The target was the THAP-type domain-containing protein of Macrostomum lignano.

Target sequence: MTASRRQCAAYGCQNYTNKCPAQTRFHRFPENRERCEDWARRIFRSDLLGKKNEARWKNAVVCSHHFPDSMYVCPDQRHEPGVRLMPTAYPTLQLYKETAEPYRCS

Starting minibinder sequence: SNRILLYFLQDLEESVGWLSGDAAEEAEDLRAMIEGQSPELQRGLRRLIRALERLAEAADDDDDREKRRAEREIRRAAREARRIIAREAQ

Structure prediction before any mutation:
């Protein structure tokens, strides 16, 4: 058995763990509940808010295209395998609450 | 410097309770970082890879007892690998 395919949790983003541009990485939601809700608000996923969604947070990922270089531990190596975000990181880029069309990050 | 690897290991050690869904992917990323490391560090990293794979298997089997065992092994192996890196940096 293998890990399931996961879609980037950012609203409207069409990047999947198995179908995405080269050098795309996926980052887990942080363990801290308050930070999970902050990320959910920033990516326009109000449906993820609330303690009842804890299991969804544990499986949710946000792709690397939503984070500026400054959110990475080693910004100049952000596409390397195993690269980590800073412990205080949060998504800020290419985040849209409009629902007209799905999008791919660039 | 081994900065990416150090943060990777620290994150695994600190987040071990949240790893079960990602353990196979973490093992693959770690496997990509072994090349060029000292023989001692490579052995430590392979021990960690095996523990991550065990966690992935336990998660697939819904075996909570084996999950907790694998998590303890991951924490121990990650800590040991960090010690090796620190020693080699002196």
């Amino acid at each position: 058995m293998t890990a399931s395919r996961r879609q980037c949790a950012a609203y409207g983003c069409q990047n999947y763990t198995n179908k995405c541009p080269a050098q795309t990485r996926f980052h887990r939601f942080p363990e801290n509940r308050e930070r999970c809700e902050d990320w959910a608000r920033r990516i326009f996923r109000s449906d993820l808010l609330g303690k009842k969604n804890e299991a969804r947070w544990k499986n949710a990922v946000v792709c690397s295209h939503h984070f500026p270089d400054s959110m990475y531990v080693c910004p100049d190596q952000r596409h390397e395998p195993g690269v980590r975000l800073m412990p205080t990181a949060y998504p800020t880029l290419q985040l849209y609450k409009e629902t007209a069309e799905p999008y791919r990050c660039s | 410097s081994n900065r990416i690897l150090l943060y990777f290991l620290q994150d695994l050690e600190e987040s071990v309770g949240w790893l079960s869904g990602d353990a196979a992917e973490e093992a693959e990323d770690l496997r990509a970082m072994i090349e060029g490391q000292s023989p001692e560090l490579q052995r430590g990293l392979r021990r960690l890879i095996r523990a991550l794979e065990r966690l992935a298997e336990a998660a697939d089997d819904d075996d909570d007892r084996e999950k907790r065992r694998a998590e303890r092994e991951i924490r121990r192996a990650a800590r040991e690998a960090r010690r090796i890196i620190a020693r080699e940096a002196q």

Every structure and binding outcome described here was computed, and none was measured.

The first variant carried Ile4Asp+Phe8Ser+Asp22Leu. In the binder's first helix, Ile4 had rested against target Cys74, Gln77 and Glu80, and Phe8 against target Gly82 and Arg84. Asp22, in the following loop, had formed salt bridges with target Arg6 and Arg28. Predicted affinity decreased sharply, and the starting design remained the baseline. No reliable bound arrangement emerged. Replacing two hydrophobic side chains with small polar ones probably cost packing, though no single mutation could be blamed.

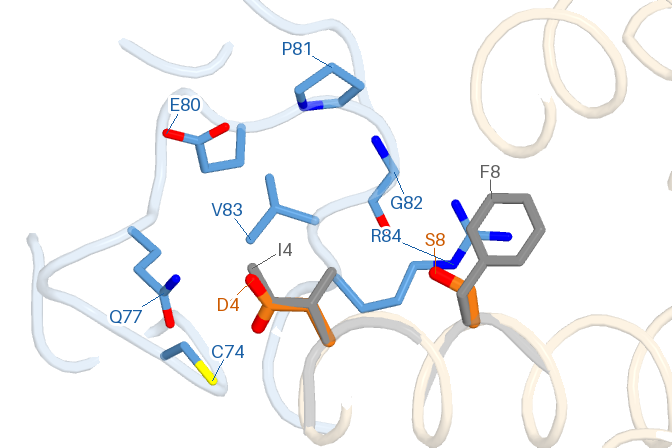
Ile4Asp+Phe8Ser overlaid on the baseline near target Cys74, Gln77, Gly82 and Arg84, with old side chains gray, new ones orange and target residues blue. The close-ups each come from a single predicted structure, whose polar contacts are dashed; the description keeps to bonds found in a majority of the models.

Next came Tyr7Asp+Asp29His+Met33Val. Binder Tyr7, in the first helix, had contacted target Val73 and Arg84. In the second helix, Asp29 had paired with target Arg25 and leaned on target Pro81 and Gly82, which binder Met33 only grazed. This variant was predicted to bind far worse than the baseline and could not be placed reliably. Losing the aromatic ring, the salt bridge or both may have been responsible.

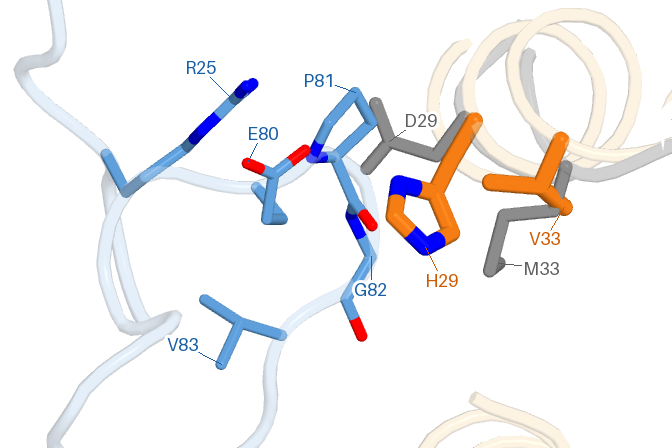
Asp29His+Met33Val overlaid on the baseline near target Arg25, Pro81 and Gly82.

Phe8Arg changed only the binder ring that had lain against target Gly82 and Arg84. Predicted affinity decreased greatly, and the binding mode became uncertain. Glycine leaves the backbone exposed for a flat ring to cover, and a flexible, positive side chain probably suited neither that surface nor the neighboring arginine.

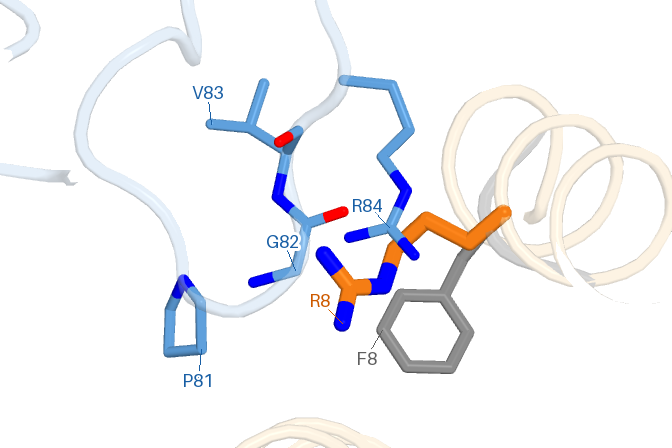
Phe8Arg overlaid on the baseline beside target Gly82 and Arg84.

Gly21Pro altered a binder loop residue that had only brushed target Arg6. The variant was predicted to bind better and became the baseline. The proline made just glancing contact with target Arg6, Lys58 and Asn59, while binder Trp18 gained packing against target Cys36. Because proline restricts the backbone, the benefit plausibly came from a better-ordered loop.

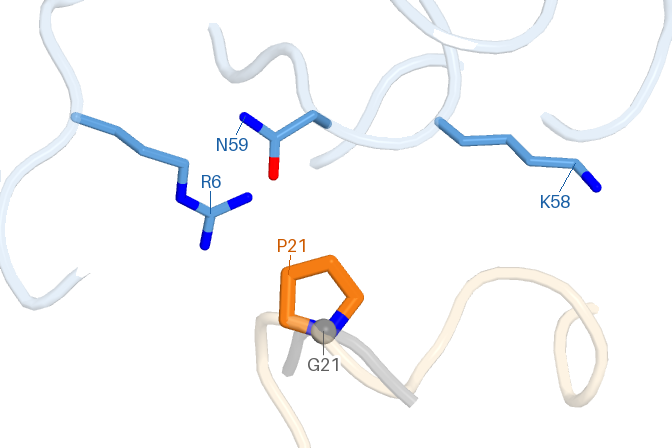
Gly21Pro near target Arg6, Lys58 and Asn59.

Asp29Phe replaced the second-helix acid that had paired with target Arg25 and touched target Pro81 and Gly82. A large decrease in predicted affinity followed. The ring kept that packing but could not form the salt bridge. Farther away, binder Trp18 lost its hydrogen bond to target Glu31 and its contact with target Cys36, suggesting that the cost in this background extended to the loop.

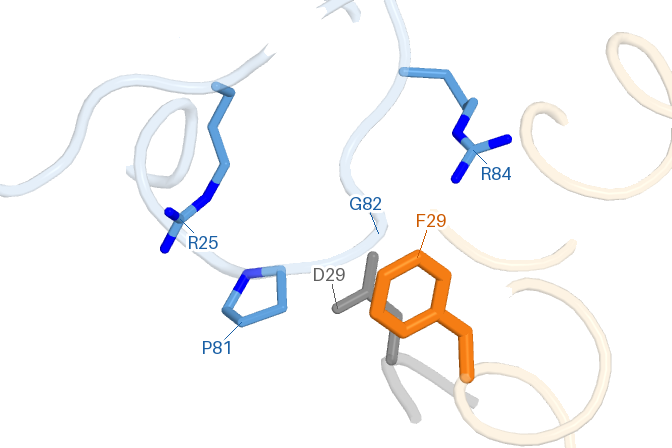
Asp29Phe beside target Arg25, Pro81 and Gly82.

Ile4Val+Asp11Glu+Asp29Glu combined three conservative mutations. Binder Ile4 had touched target Cys74, Gln77, Glu80 and Val83. Binder Asp11, also in the first helix, had paired with target Arg28 and Arg84, and binder Asp29 with target Arg25. The variant was predicted to bind worse. Both glutamates kept those salt bridges, but the valine touched only target Gly82 and Val83, and binder Arg3 and Ala32 lost packing on target Cys74 and Pro81, respectively. Side-chain length apparently mattered even with charge preserved.

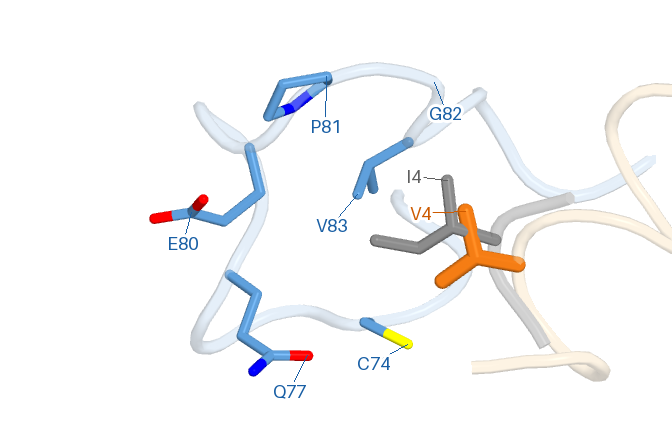
Ile4Val among target Cys74, Gln77, Glu80, Gly82 and Val83.

Leu19Phe+Asp22Gly+Glu26Val changed binder residues around target Arg28. Loop residue Leu19 had skimmed it, while Asp22 and second-helix Glu26 had formed salt bridges with it and with target Arg6 and Arg84, respectively. Predicted affinity decreased steeply. The new phenylalanine settled against target Arg28, but the glycine hardly reached it, the valine made no lasting contact, and binder Asp11 also lost its bridge to that arginine. The added packing probably could not repay the lost charge pairing.

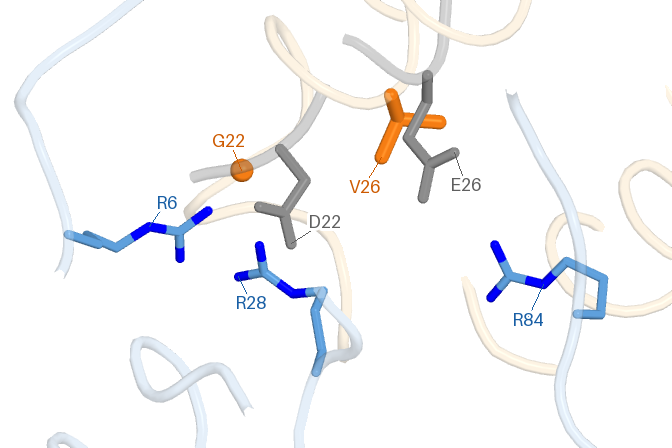
Asp22Gly+Glu26Val with target Arg6, Arg28 and Arg84.

Tyr7Arg+Gly17Glu+Glu26Leu followed. Binder Tyr7 had rested on target Val73, Arg84 and Pro87, binder loop residue Gly17 had lightly touched target Glu31 and Lys58, and binder Glu26 had paired with target Arg28 and Arg84. The variant was predicted to bind much worse, with no dependable complex to inspect. Adding a positive charge and removing a negative one near target Arg84 was one plausible cause.

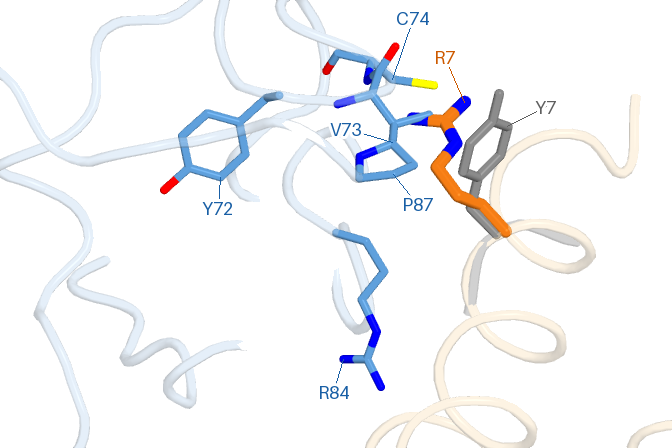
Tyr7Arg overlaid on the baseline near target Val73, Arg84 and Pro87.

Phe8Tyr added a hydroxyl to the binder ring that had covered target Gly82 and Arg84. Predicted affinity decreased by a wide margin. Tyrosine retained both contacts, and the only loss was between binder Arg3 and target Cys74, so the contacts did not explain the size of the effect.

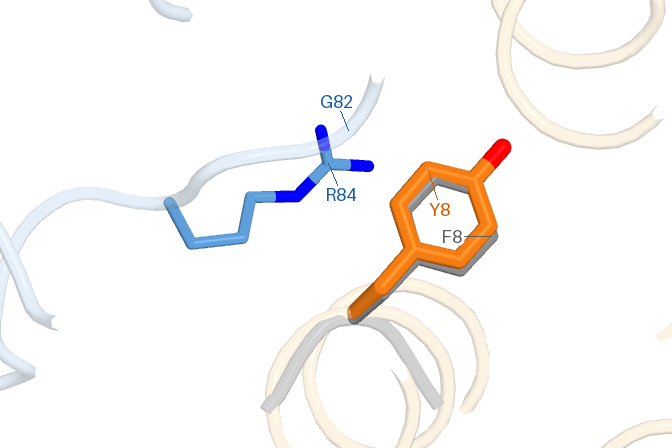
Phe8Tyr beside target Gly82 and Arg84.

Phe8Asp exchanged the same ring over target Gly82 and Arg84 for a short acid. This variant was predicted to bind far worse, and its placement was unreliable. An acid might seem a natural partner for arginine, but the results at this position suggested a need for phenylalanine's flat, wholly nonpolar side chain.

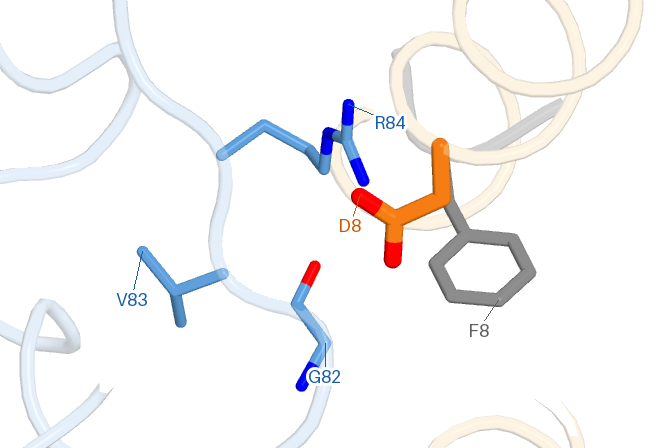
Phe8Asp with target Gly82, Val83 and Arg84.

Ser15Ala removed a hydroxyl at the end of the binder's first helix, where serine had made faint contact with target Arg28 and Glu31. Predicted affinity was essentially unchanged, and the mutation was not kept. Alanine rested against target Glu31, and the hydroxyl had presumably contributed little in this baseline.

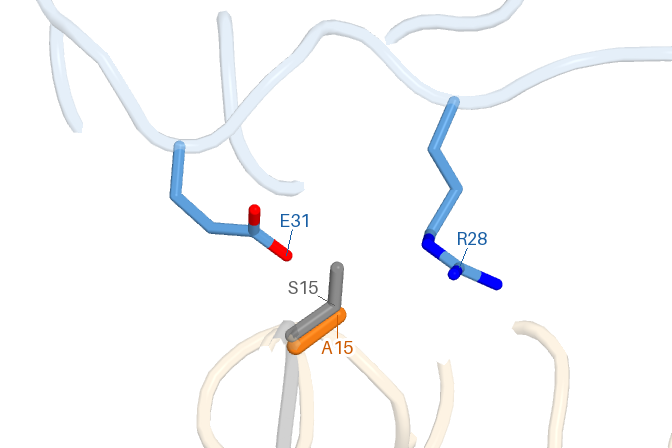
Ser15Ala near target Arg28 and Glu31.

Asp22Phe put an aromatic ring in place of the binder loop acid that had paired with target Arg6 and Arg28. Predicted affinity increased, and the mutation joined Gly21Pro in the baseline. The ring packed against both arginines and reached target Lys58, Asn59 and Val61. Binder Pro21 also gained a backbone hydrogen bond to target Arg6 and packing against target Asn59. Arginine can stack on aromatic rings, and this broader fit probably outweighed the lost salt bridges.

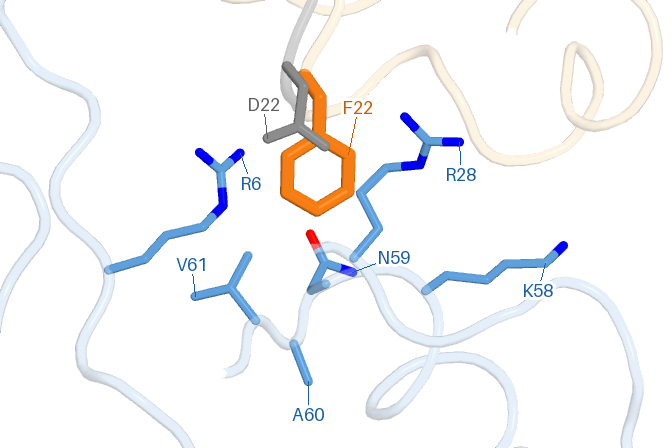
Asp22Phe among target Arg6, Arg28, Lys58, Asn59 and Val61.

Ser15Asn+Asp29Phe+Ala81Gly came next. In this baseline, binder Ser15 had hydrogen-bonded to target Arg28, binder Asp29 had paired with target Arg25, and Ala81 in the binder's fourth helix had made no lasting target contact. The variant was predicted to bind about equally well and was not retained. Asparagine hydrogen-bonded to the backbone of target Glu31, which also gained bonds with the backbones of binder Val16 and Gly17. The phenylalanine lay on target Pro81 and Gly82. Since Asp29Phe alone had been costly, either the new bonds offset it or the changed background tolerated it better.

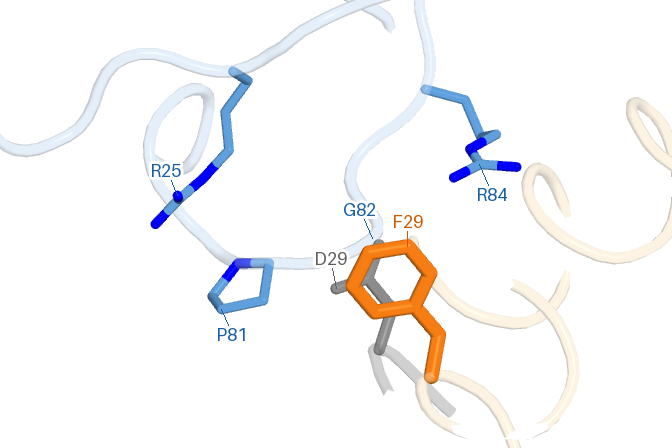
Asp29Phe with target Arg25, Pro81, Gly82 and Arg84.

Leu19Glu placed an acid where the binder's loop leucine had grazed target Arg28. The variant was predicted to bind worse. Glutamate formed salt bridges with target Arg28 and Arg84, but nearby hydrogen bonds shifted: binder Ser15 switched from target Arg28 to Glu31, and binder Trp18 from target Glu31 to the backbone of target Phe29. Binder Asp11 and Glu26 already served those arginines, so another acid may have crowded like charges together.

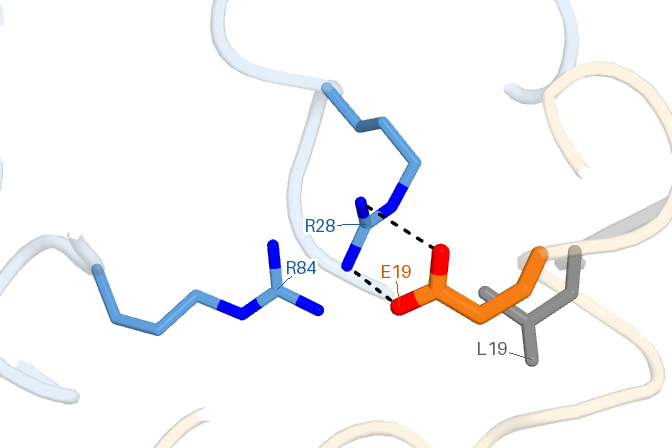
Leu19Glu beside target Arg28 and Arg84.

Ile4Leu+Ser15Asn+Gly17Asn changed the first helix and the loop. Binder Ile4 had contacted target Cys74, Gln77 and Glu80, binder Ser15 had bonded to target Arg28, and binder Gly17 had scarcely reached target Glu31. Predicted affinity increased, and all three mutations entered the baseline. Leucine packed against target Gly82, Val83 and Arg84, while binder Tyr7 traded target Arg84 for Met86. Both asparagines and the backbone of binder Val16 hydrogen-bonded to target Glu31, which lost its bond to binder Trp18. The polar network and the repacking may both have helped, but their contributions could not be separated.

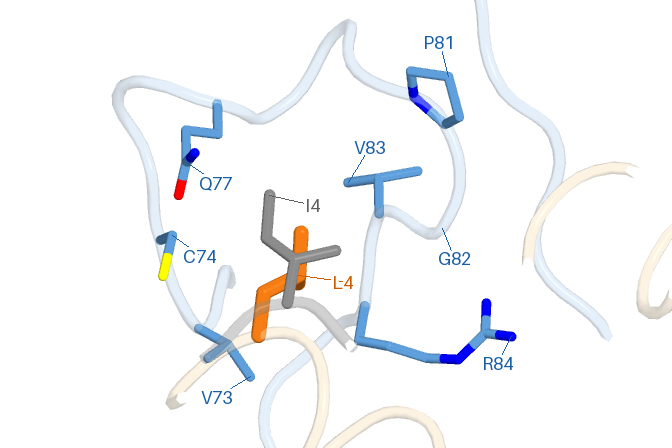
Ile4Leu among target Cys74, Gln77, Gly82, Val83 and Arg84.

Phe22Val shrank the binder loop residue that had spanned target Arg6, Arg28, Asn59 and Val61. The variant was predicted to bind much worse. Valine touched only target Arg28, and the backbone of binder Pro21 lost its hydrogen bond to target Arg6. The side chain was probably too short to cover the patch.

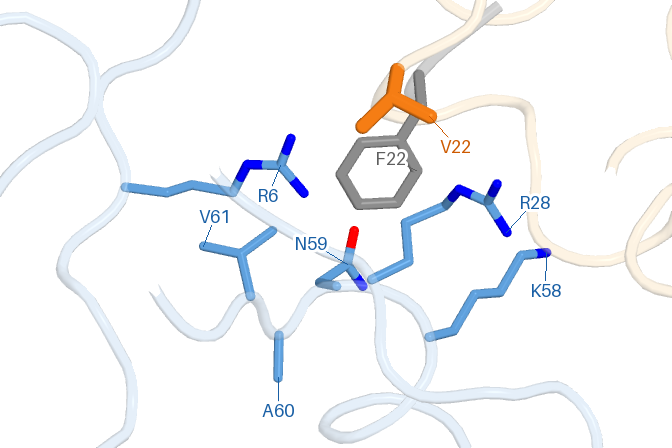
Phe22Val near target Arg6, Arg28, Asn59 and Val61.

Phe22Ile put a somewhat longer branched side chain in place of the same ring on target Arg6, Arg28, Asn59 and Val61. Predicted affinity again decreased sharply. Isoleucine likewise reached only target Arg28, and the same backbone hydrogen bond disappeared. Hydrophobicity alone seemed insufficient without the ring's reach and flat face.

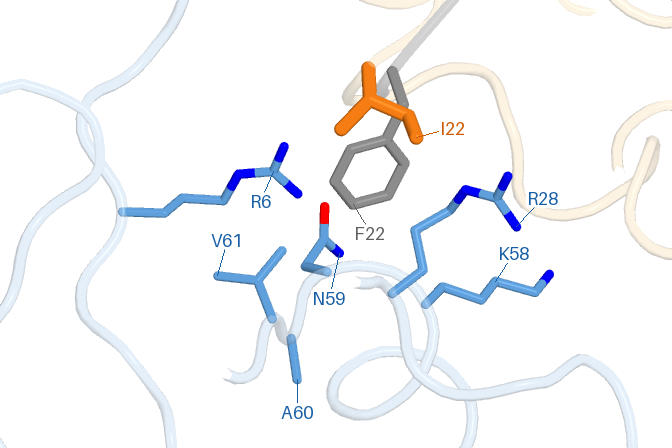
Phe22Ile near target Arg6, Arg28, Asn59 and Val61.

The best design overall carried Ile4Leu+Ser15Asn+Gly17Asn+Gly21Pro+Asp22Phe and was predicted to bind far better than the start, with a confidently modelled interface.

Final sequence: SNRLLLYFLQDLEENVNWLSPFAAEEAEDLRAMIEGQSPELQRGLRRLIRALERLAEAADDDDDREKRRAEREIRRAAREARRIIAREAQ

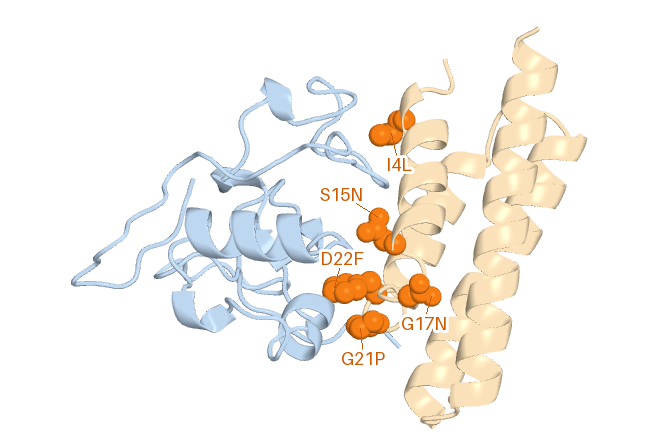
The final complex, with the target pale blue, the binder pale orange and side chains that differ from the start shown as orange spheres.

The predictions favored a binder with two phenylalanines, one at position 8 over target Gly82 and Arg84, and one at position 22 across target Arg6, Arg28, Asn59 and Val61, preceded by proline at position 21. Acids at binder positions 11 and 26 paired with target Arg28 and Arg84. Binder Tyr7 covered target Val73, Met86 and Pro87, while binder Trp18, never mutated, packed into a site including target Pro30, Cys36 and Trp57. Leucine at binder position 4 and asparagines at 15 and 17, the latter two bonding to target Glu31, were favored as a set, and aspartate remained the safest choice at binder position 29. The predictions disfavored every replacement tried for binder Phe8, even tyrosine, along with branched aliphatic residues at position 22, an extra acid at position 19, and the combinations that removed binder Tyr7 or Glu26.